# Side-chain swaps in a minibinder against RPRD1B

The target was Regulation of nuclear pre-mRNA domain-containing protein 1B (RPRD1B), possibly a single domain of it: MAGFNEDALKKKLDDLNMSQQSIQTVSLWLIHHKKHAHTVVNVWYRELVTASDSRKLTFMYLANDVIQNSKKKEYNREFWELGKFLTTWGVAAG

The starting design was a helical minibinder of 72 residues: LSFSYLFYFFKFLAFASEDGDDDTTLKLMEDNLEELKEKRSKARAAGIPTDGLADAIIKIQESFIENFKANR

Here is the predicted structure of the unmutated complex.
Amino acid sequence: MAGFNEDALKKKLDDLNMSQQSIQTVSLWLIHHKKHAHTVVNVWYRELVTASDSRKLTFMYLANDVIQNSKKKEYNREFWELGKFLTTWGVAAG
Amino acid sequence: LSFSYLFYFFKFLAFASEDGDDDTTLKLMEDNLEELKEKRSKARAAGIPTDGLADAIIKIQESFIENFKANR
């Protein structure tokens, strides 16, 4: 089976584009690896903050597709935990 | 600021992931969306360029809320 690792994830994010096929293909792969949701969300955020504006939009559409198609709360919980951390940090920093 | 728009996105996701009644969840999501729209409107009125991130987040939240209503 194709295994999960951060290098594979970064490759998929590097190749990601705004097409519905690209987003759905990566989203399904992420949902298949939902046990790694913590790592996925953290890598996604790290890549998001350094991405160009157009790539930021692409990454947001990916996150939305994962959230809407995940029947389990693993990804929603991990995104929520990231948001909680950023809210605490953002209030102090900002 | 891209960070402040991300704050609304992650807060929205937190509301969407809560185990609560659907009416309360819907209200929290709708209130969050209205706050985000107001922030964008104030930035436009002040002549501050809005980036595409705010527009994308608003579109995503609107789509999610519509699906949430349809699946209740």
């Amino acid at each position: 089976m194709a295994g999960f690792n951060e290098d594979a994830l970064k490759k998929k994010l590097d190749d990601l584009n705004m097409s519905q096929q690209s987003i759905q293909t990566v989203s399904l792969w992420l949902i298949h690896h939902k046990k790694h949701a913590h790592t996925v969300v953290n890598v996604w955020y790290r890549e998001l903050v350094t991405a160009s504006d157009s790539r930021k939009l692409t990454f947001m559409y990916l996150a939305n597709d994962v959230i809407q198609n995940s029947k389990k709360k693993e990804y929603n919980r991990e995104f929520w935990e990231l948001g909680k951390f950023l809210t605490t940090w953002g209030v102090a920093a900002g | 600021l891209s960070f402040s728009y991300l704050f609304y996105f992650f807060k929205f996701l937190a509301f969407a992931s809560e185990d609560g009644d659907d009416d309360t969840t819907l209200k929290l999501m709708e209130d969050n969306l209205e706050e985000l729209k107001e922030k964008r409107s104030k930035a436009r009125a002040a002549g501050i360029p809005t980036d595409g991130l705010a527009d994308a987040i608003i579109k995503i939240q609107e789509s999610f809320i519509e699906n949430f209503k349809a699946n209740r």

The target site was mostly helical. It offered nonpolar and aromatic side chains, including W44, Y45, L48, M60, Y61, F79, W80 and L86, alongside polar ones such as N64, Q68 and T87. None of these binders was made or tested, so every structure and outcome is a prediction. The starting design could not be placed on the target with confidence.

## Helix 1 and its neighbors

When F7->Y and F12->Y were applied, the predicted engagement of the target strengthened. The binder now settled into a pose, with its Y7 against target T87 and its Y12 hydrogen-bonded to target N64. Tyrosine keeps phenylalanine's ring and adds a hydroxyl, which plausibly suited these polar neighbors. Both swaps were carried forward, their separate shares unknown.

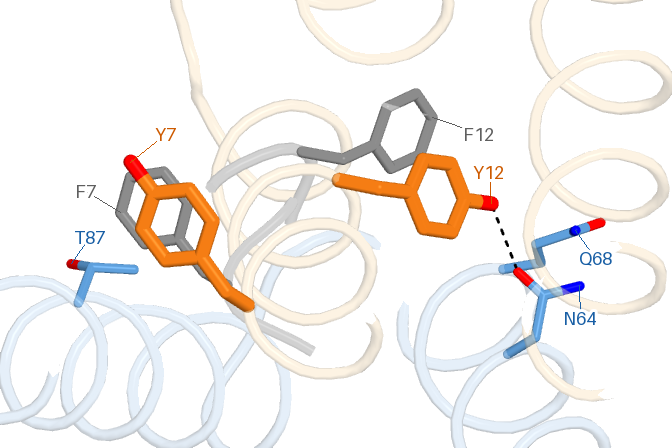
F7->Y and F12->Y near target N64, Q68 and T87, with old side chains gray, new ones orange and target residues blue. These views use one predicted model apiece and draw its polar contacts as dashes; some don't hold up in repeat predictions, and the text doesn't count them.

Set against the best design so far, the mutant with F10->Y and I60->M was predicted to outperform it by a wide margin. The pose shifted. Binder F10 had lain against target W44, Y45, L82, G83 and L86, whereas Y10 met Y45, L48 and L86. On helix 3, the flexible methionine touched target M60 and Y61, where isoleucine had touched Y61 and N64.

Elsewhere, binder Y12 came to rest on target N64, L13 reached target W44, and A14 moved from target W80 to G83. Binder L6 and L53 lost target L48 and M60, respectively. The gain may have come from this overall reseating, and both swaps were kept.

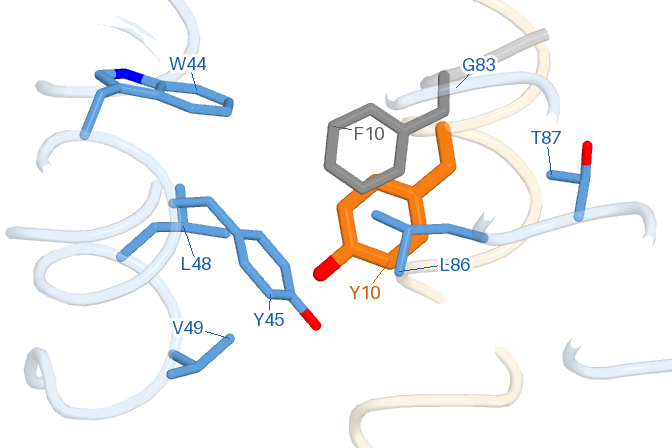
F10->Y among target W44, Y45, L48, V49, G83, L86 and T87.

The computed outcome of S17->G, E18->S and I57->L for engagement of the target was an improvement. Binder S17 had pressed on target N76, F79 and W80, while glycine only grazed that region. Binder S18 likewise eased away from W80, and L57 kept isoleucine's contact with target M60. Binder Y10 and A14 let go of target L48 and K84. Lost contacts do not explain a gain, though smaller residues may have relieved crowding at the end of helix 1. All three swaps stayed.

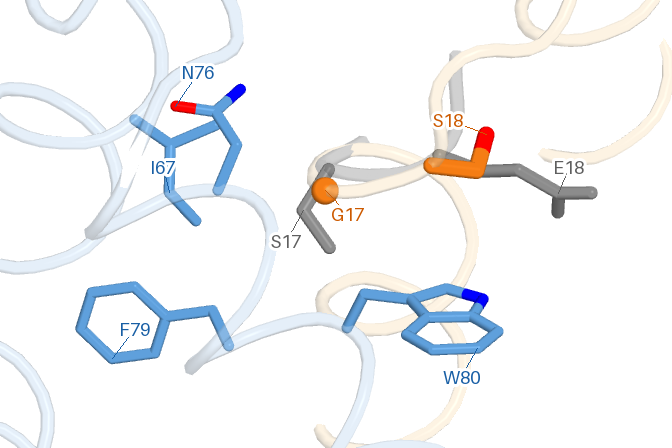
S17->G and E18->S beside target I67, N76, F79 and W80.

## The surface around target W44, M60 and W80

F9->Y, M60->Y and F68->M seemed, in the model, to diminish affinity sharply. No reliable pose remained, and the swaps were dropped. Binder F9 had rested on target W44 and M60, binder M60 on target M60 and Y61, and binder F68 had only brushed target Q68. Either tyrosine could have brought unwelcome bulk and polarity to the nonpolar surface around the target's methionine.

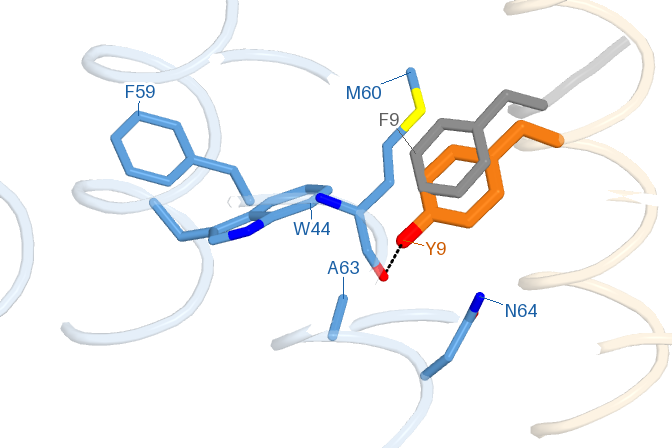
F9->Y with target W44, F59, M60, A63 and N64.

Given Y7->L and F9->Y, the model expected greatly diminished binding. It could no longer place the binder with confidence, so neither swap was kept. Leucine removed the binder ring that had covered target T87, while tyrosine again added a hydroxyl near target W44 and M60. Burying a hydroxyl without a partner costs energy, which could have mattered here.

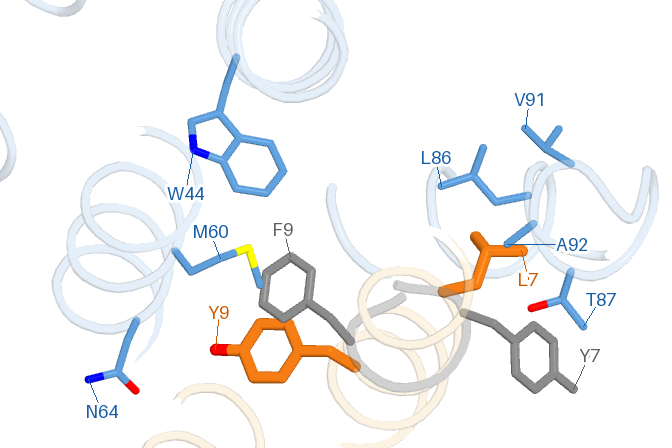
Y7->L and F9->Y with target W44, M60, N64, L86, T87, V91 and A92.

When we introduced Y7->R, G17->L and F64->R, what we saw was much looser predicted binding. This mutant had no dependable pose and was discarded. Charged side chains replaced the binder's rings at position 7, against target T87, and position 64, against target Y61 and N64. Leucine also added bulk where glycine had skimmed target W80. Any of these could have been disruptive.

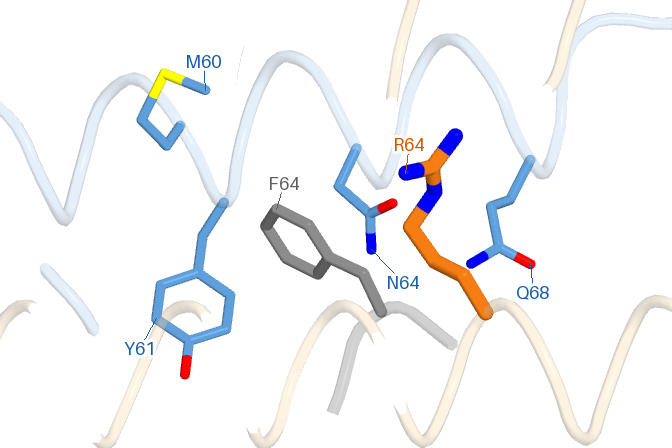
F64->R beside target M60, Y61, N64 and Q68.

With F9->Y and L53->A applied, modelled engagement weakened greatly. The pose again became uncertain, and the best design so far stood. Alanine shortened a binder side chain that had leaned on target D53. F9->Y had now appeared with different companions and the same result each time, which suggested that the spot by target W44 and M60 disfavored a hydroxyl, although the swap was never tried alone.

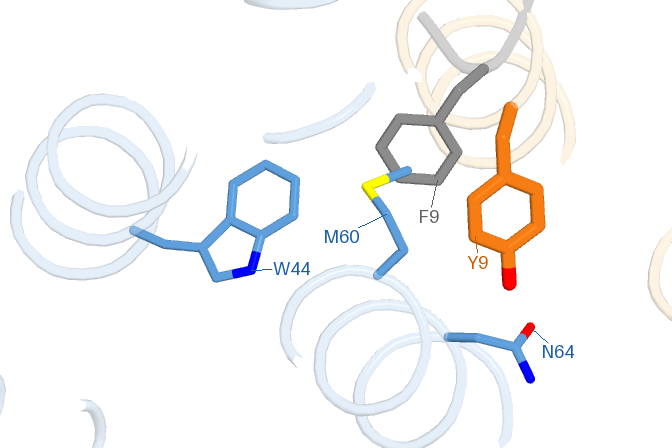
F9->Y next to target W44, M60 and N64.

Compared with the best design so far, G17->M, A56->E and M60->P were predicted to underperform badly. No convincing pose emerged, and the set was left behind. Proline lacks the backbone NH that a helix uses for hydrogen bonding, so it may have distorted helix 3 where binder M60 had met target M60 and Y61. Glutamate put a charge where binder A56 had touched target L57, and methionine, like leucine earlier, enlarged position 17 near target W80.

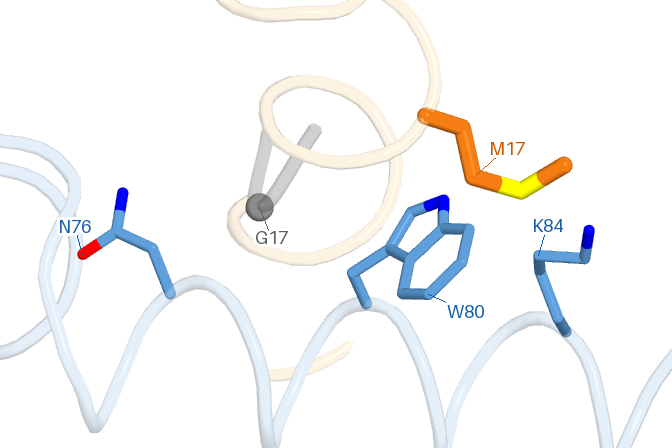
G17->M near target N76, W80 and K84, with the mutant laid onto the earlier design's pose.

## Along helices 1 and 3

For Y7->M, L53->F and N71->D, the predicted outcome was a large loss. Binder M7 still touched target T87, and F53 traded leucine's contact with target D53 for K56, L57 and M60. However, binder D71 lost asparagine's faint touch on target Q68. Binder F64 also came away from target Y61 and N64, while binder M60 picked up N64. The new packing at one end of helix 3 may have unseated the other. None of the swaps was retained.

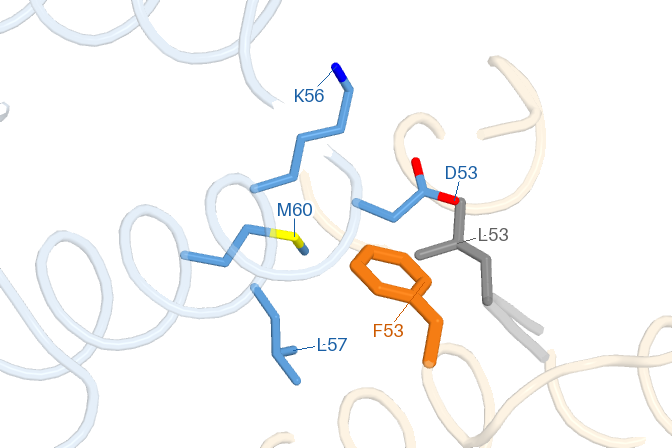
L53->F with target D53, K56, L57 and M60.

L1->F, A14->F and S18->E appeared to cut predicted affinity steeply. The binder lost its well-defined pose, and these swaps went no further. Its position 1 had made no steady contact, and S18 had only grazed target W80. Binder A14, though, had sat directly on target G83. Glycine lets a neighboring helix approach closely, so lack of room for a phenyl ring was a likely, if unproven, cause.

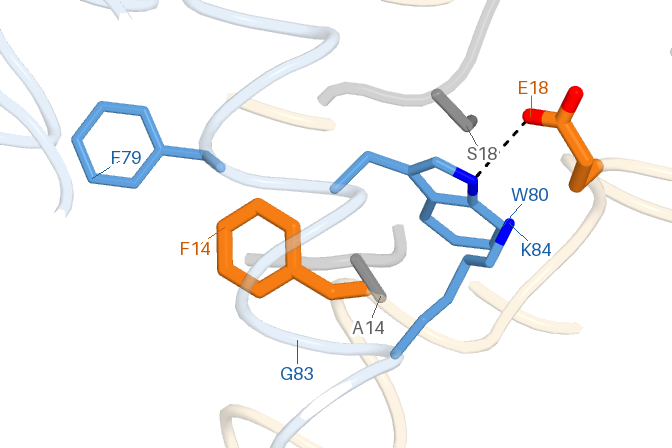
A14->F and S18->E facing target F79, W80, G83 and K84.

Given Y7->F, Y10->F and M60->I, the model expected far poorer binding. These swaps restored starting residues, and they were not adopted. Binder F7 kept target T87 and added V91, F10 kept target Y45 and L86 and added L48, and I60 exchanged target M60 for N64 while holding Y61. The contacts did not readily explain the drop, but the result supported the two tyrosines and the methionine as a group.

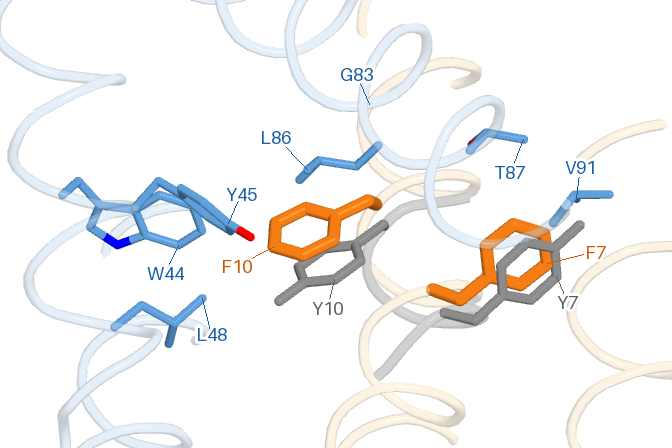
Y10->F and Y7->F with target W44, Y45, L48, G83, L86, T87 and V91.

Introducing N67->Y and N71->H gave much looser binding in the prediction. Binder N67 had brushed target N64 and Q68, and tyrosine now lay against Q68. Binder H71 lost its light contact with that glutamine, while binder L6 gained target K56. Such modest changes left the size of the loss unexplained, though this polar edge may have suited small amides better than rings. Both asparagines stayed.

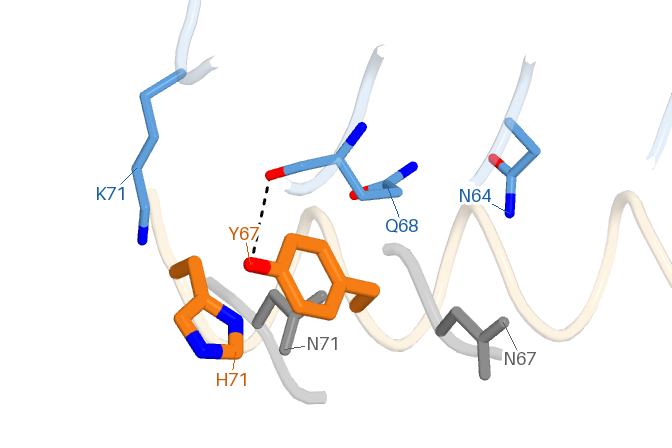
N67->Y and N71->H near target N64, Q68 and K71.

## From target K56 across to T87

When L1->S, L6->F and K11->R were applied, computed engagement strengthened. Binder L6 had scarcely reached target K56 and M60, but the larger phenylalanine rested against both, plausibly filling spare room. Binder R11 kept lysine's contact with target T87, and position 1 still had no steady partner. Binder Y10 and A14 regained target L48 and K84, and the backbone of binder G20 formed a hydrogen bond to target K72. The three swaps were carried forward together.

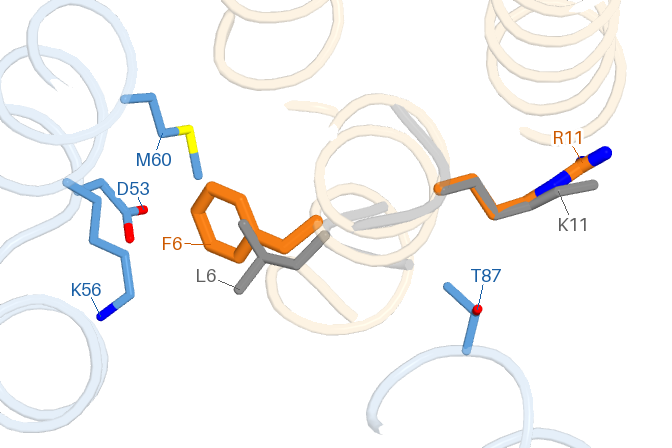
L6->F and K11->R with target D53, K56, M60 and T87.

Next to the best design so far, Y10->H, R11->Y and L13->Y were predicted to fall far short. The mutant could not be positioned reliably and was set aside. Histidine offered a smaller, more polar ring where binder Y10 had covered target Y45, L48 and L86. Tyrosines replaced binder R11, on target T87, and L13, between target W44 and F79, where a bulky polar ring may have fitted poorly.

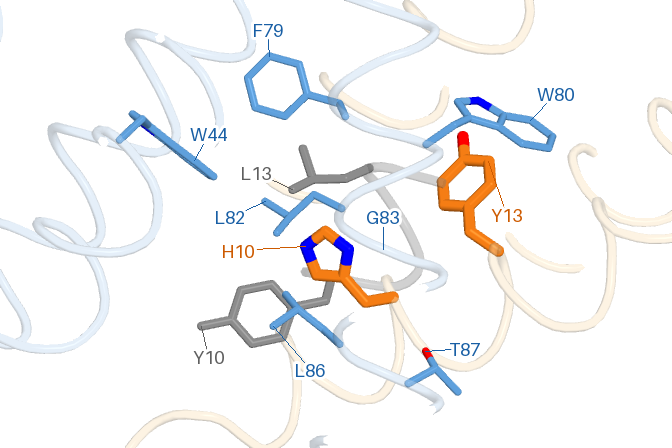
Y10->H and L13->Y among target W44, F79, W80, L82, G83, L86 and T87.

The modelled outcome of F9->L and F64->L was a severe loss. The pose shifted, and binder L9 held target M60 but no longer W44. Binder F64 had spanned target M60, Y61 and N64, whereas leucine only skimmed N64, I67 and Q68. Binder Y7, A14 and G20 also lost target V91, K84 and K72, respectively. Being hydrophobic was apparently not enough at one or both positions, so the phenylalanines remained.

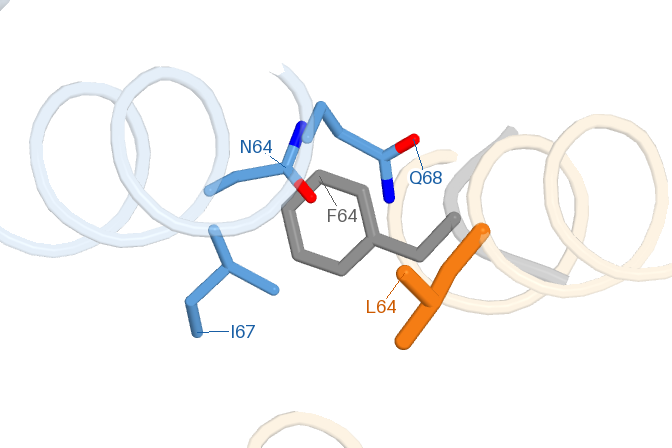
F64->L near target N64, I67 and Q68, with the old binder laid onto the new pose.

L13->M and K59->F seemed to lower predicted affinity markedly. Binder M13 kept target F79 but traded W44 for G83, and F59 lost lysine's faint contact with target Y61. Helix 3 gained some packing on target L57, Y61 and N64, but binder Y7, F9 and Y10 lost target V91, W44 and Y45, respectively. Loosening of helix 1 probably outweighed those gains, and the swaps were dropped.

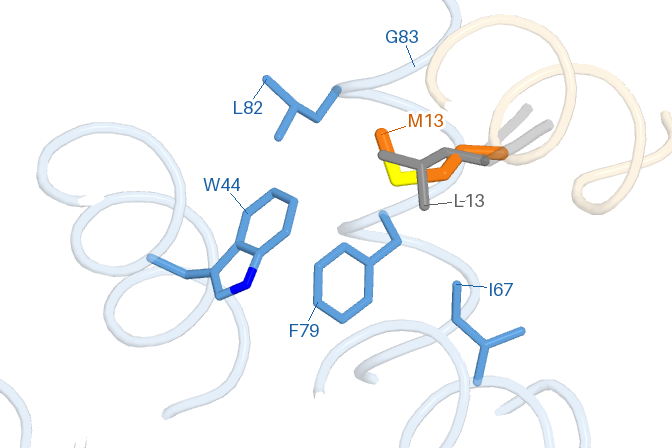
L13->M with target W44, I67, F79, L82 and G83.

Given Y10->M and S18->F, the model expected substantially weaker binding. Binder M10 kept target L86 but turned from Y45 and L48 toward W44 and L82, while F18 lay against target W80, which serine had only grazed. Binder F6 left target K56 for Y45 and L48, L13 lost target W44, and Y7 lost target V91. Methionine may have failed to hold the tyrosine's place, letting its neighbors slide. Neither swap was kept.

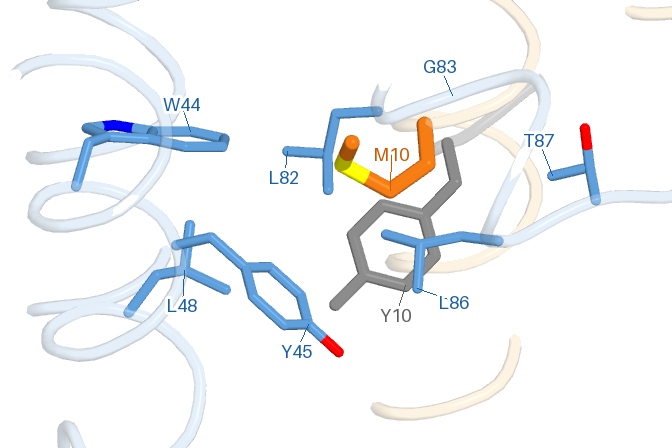
Y10->M among target W44, Y45, L48, L82, G83, L86 and T87.

## The whole interface

The best design overall was the mutant that added L1->S, L6->F and K11->R to the swaps already kept. It had a confidently modelled interface and was predicted to bind far better than the start.

Its sequence was: SSFSYFYYFYRYLAFAGSDGDDDTTLKLMEDNLEELKEKRSKARAAGIPTDGLADALIKMQESFIENFKANR

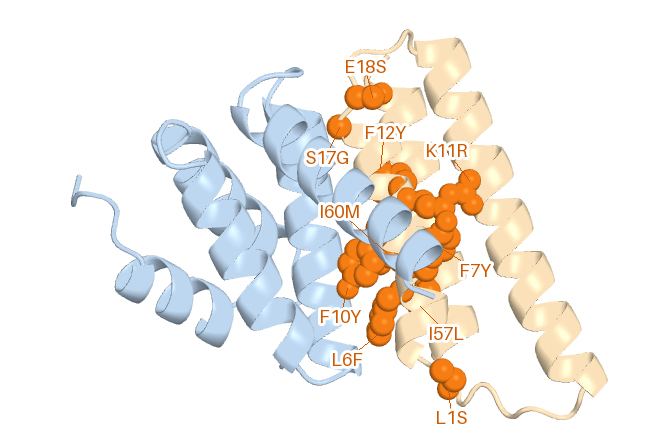
The final complex, with the target pale blue, the binder pale orange and side chains that differ from the start as orange spheres.

The predictions favored an aromatic face on binder helix 1: F6 on target K56 and M60, Y7 on T87 and V91, F9 on W44 and M60, and Y10 on Y45, L48 and L86. Binder L13 bridged target W44 and F79, and small A14 fitted against target G83. On helix 3, nonpolar A56, L57, M60 and F64 covered target L57, M60 and Y61. Polar groups completed the site, with binder Y12 hydrogen-bonding to target N64 and Q68, binder N71 to Q68, and binder G20 and D22 engaging target K72 through a backbone hydrogen bond and a salt bridge.

Because swaps always came in groups, the cautions rest on inference. The predictions disfavored tyrosine at binder position 9, bulk at 14, 17 and 18, proline in helix 3, and loss of the rings at 7, 9, 10 and 64. They favored rings on the target's nonpolar patches, small residues near its G83 and W80, and polar partners for its N64, Q68 and K72.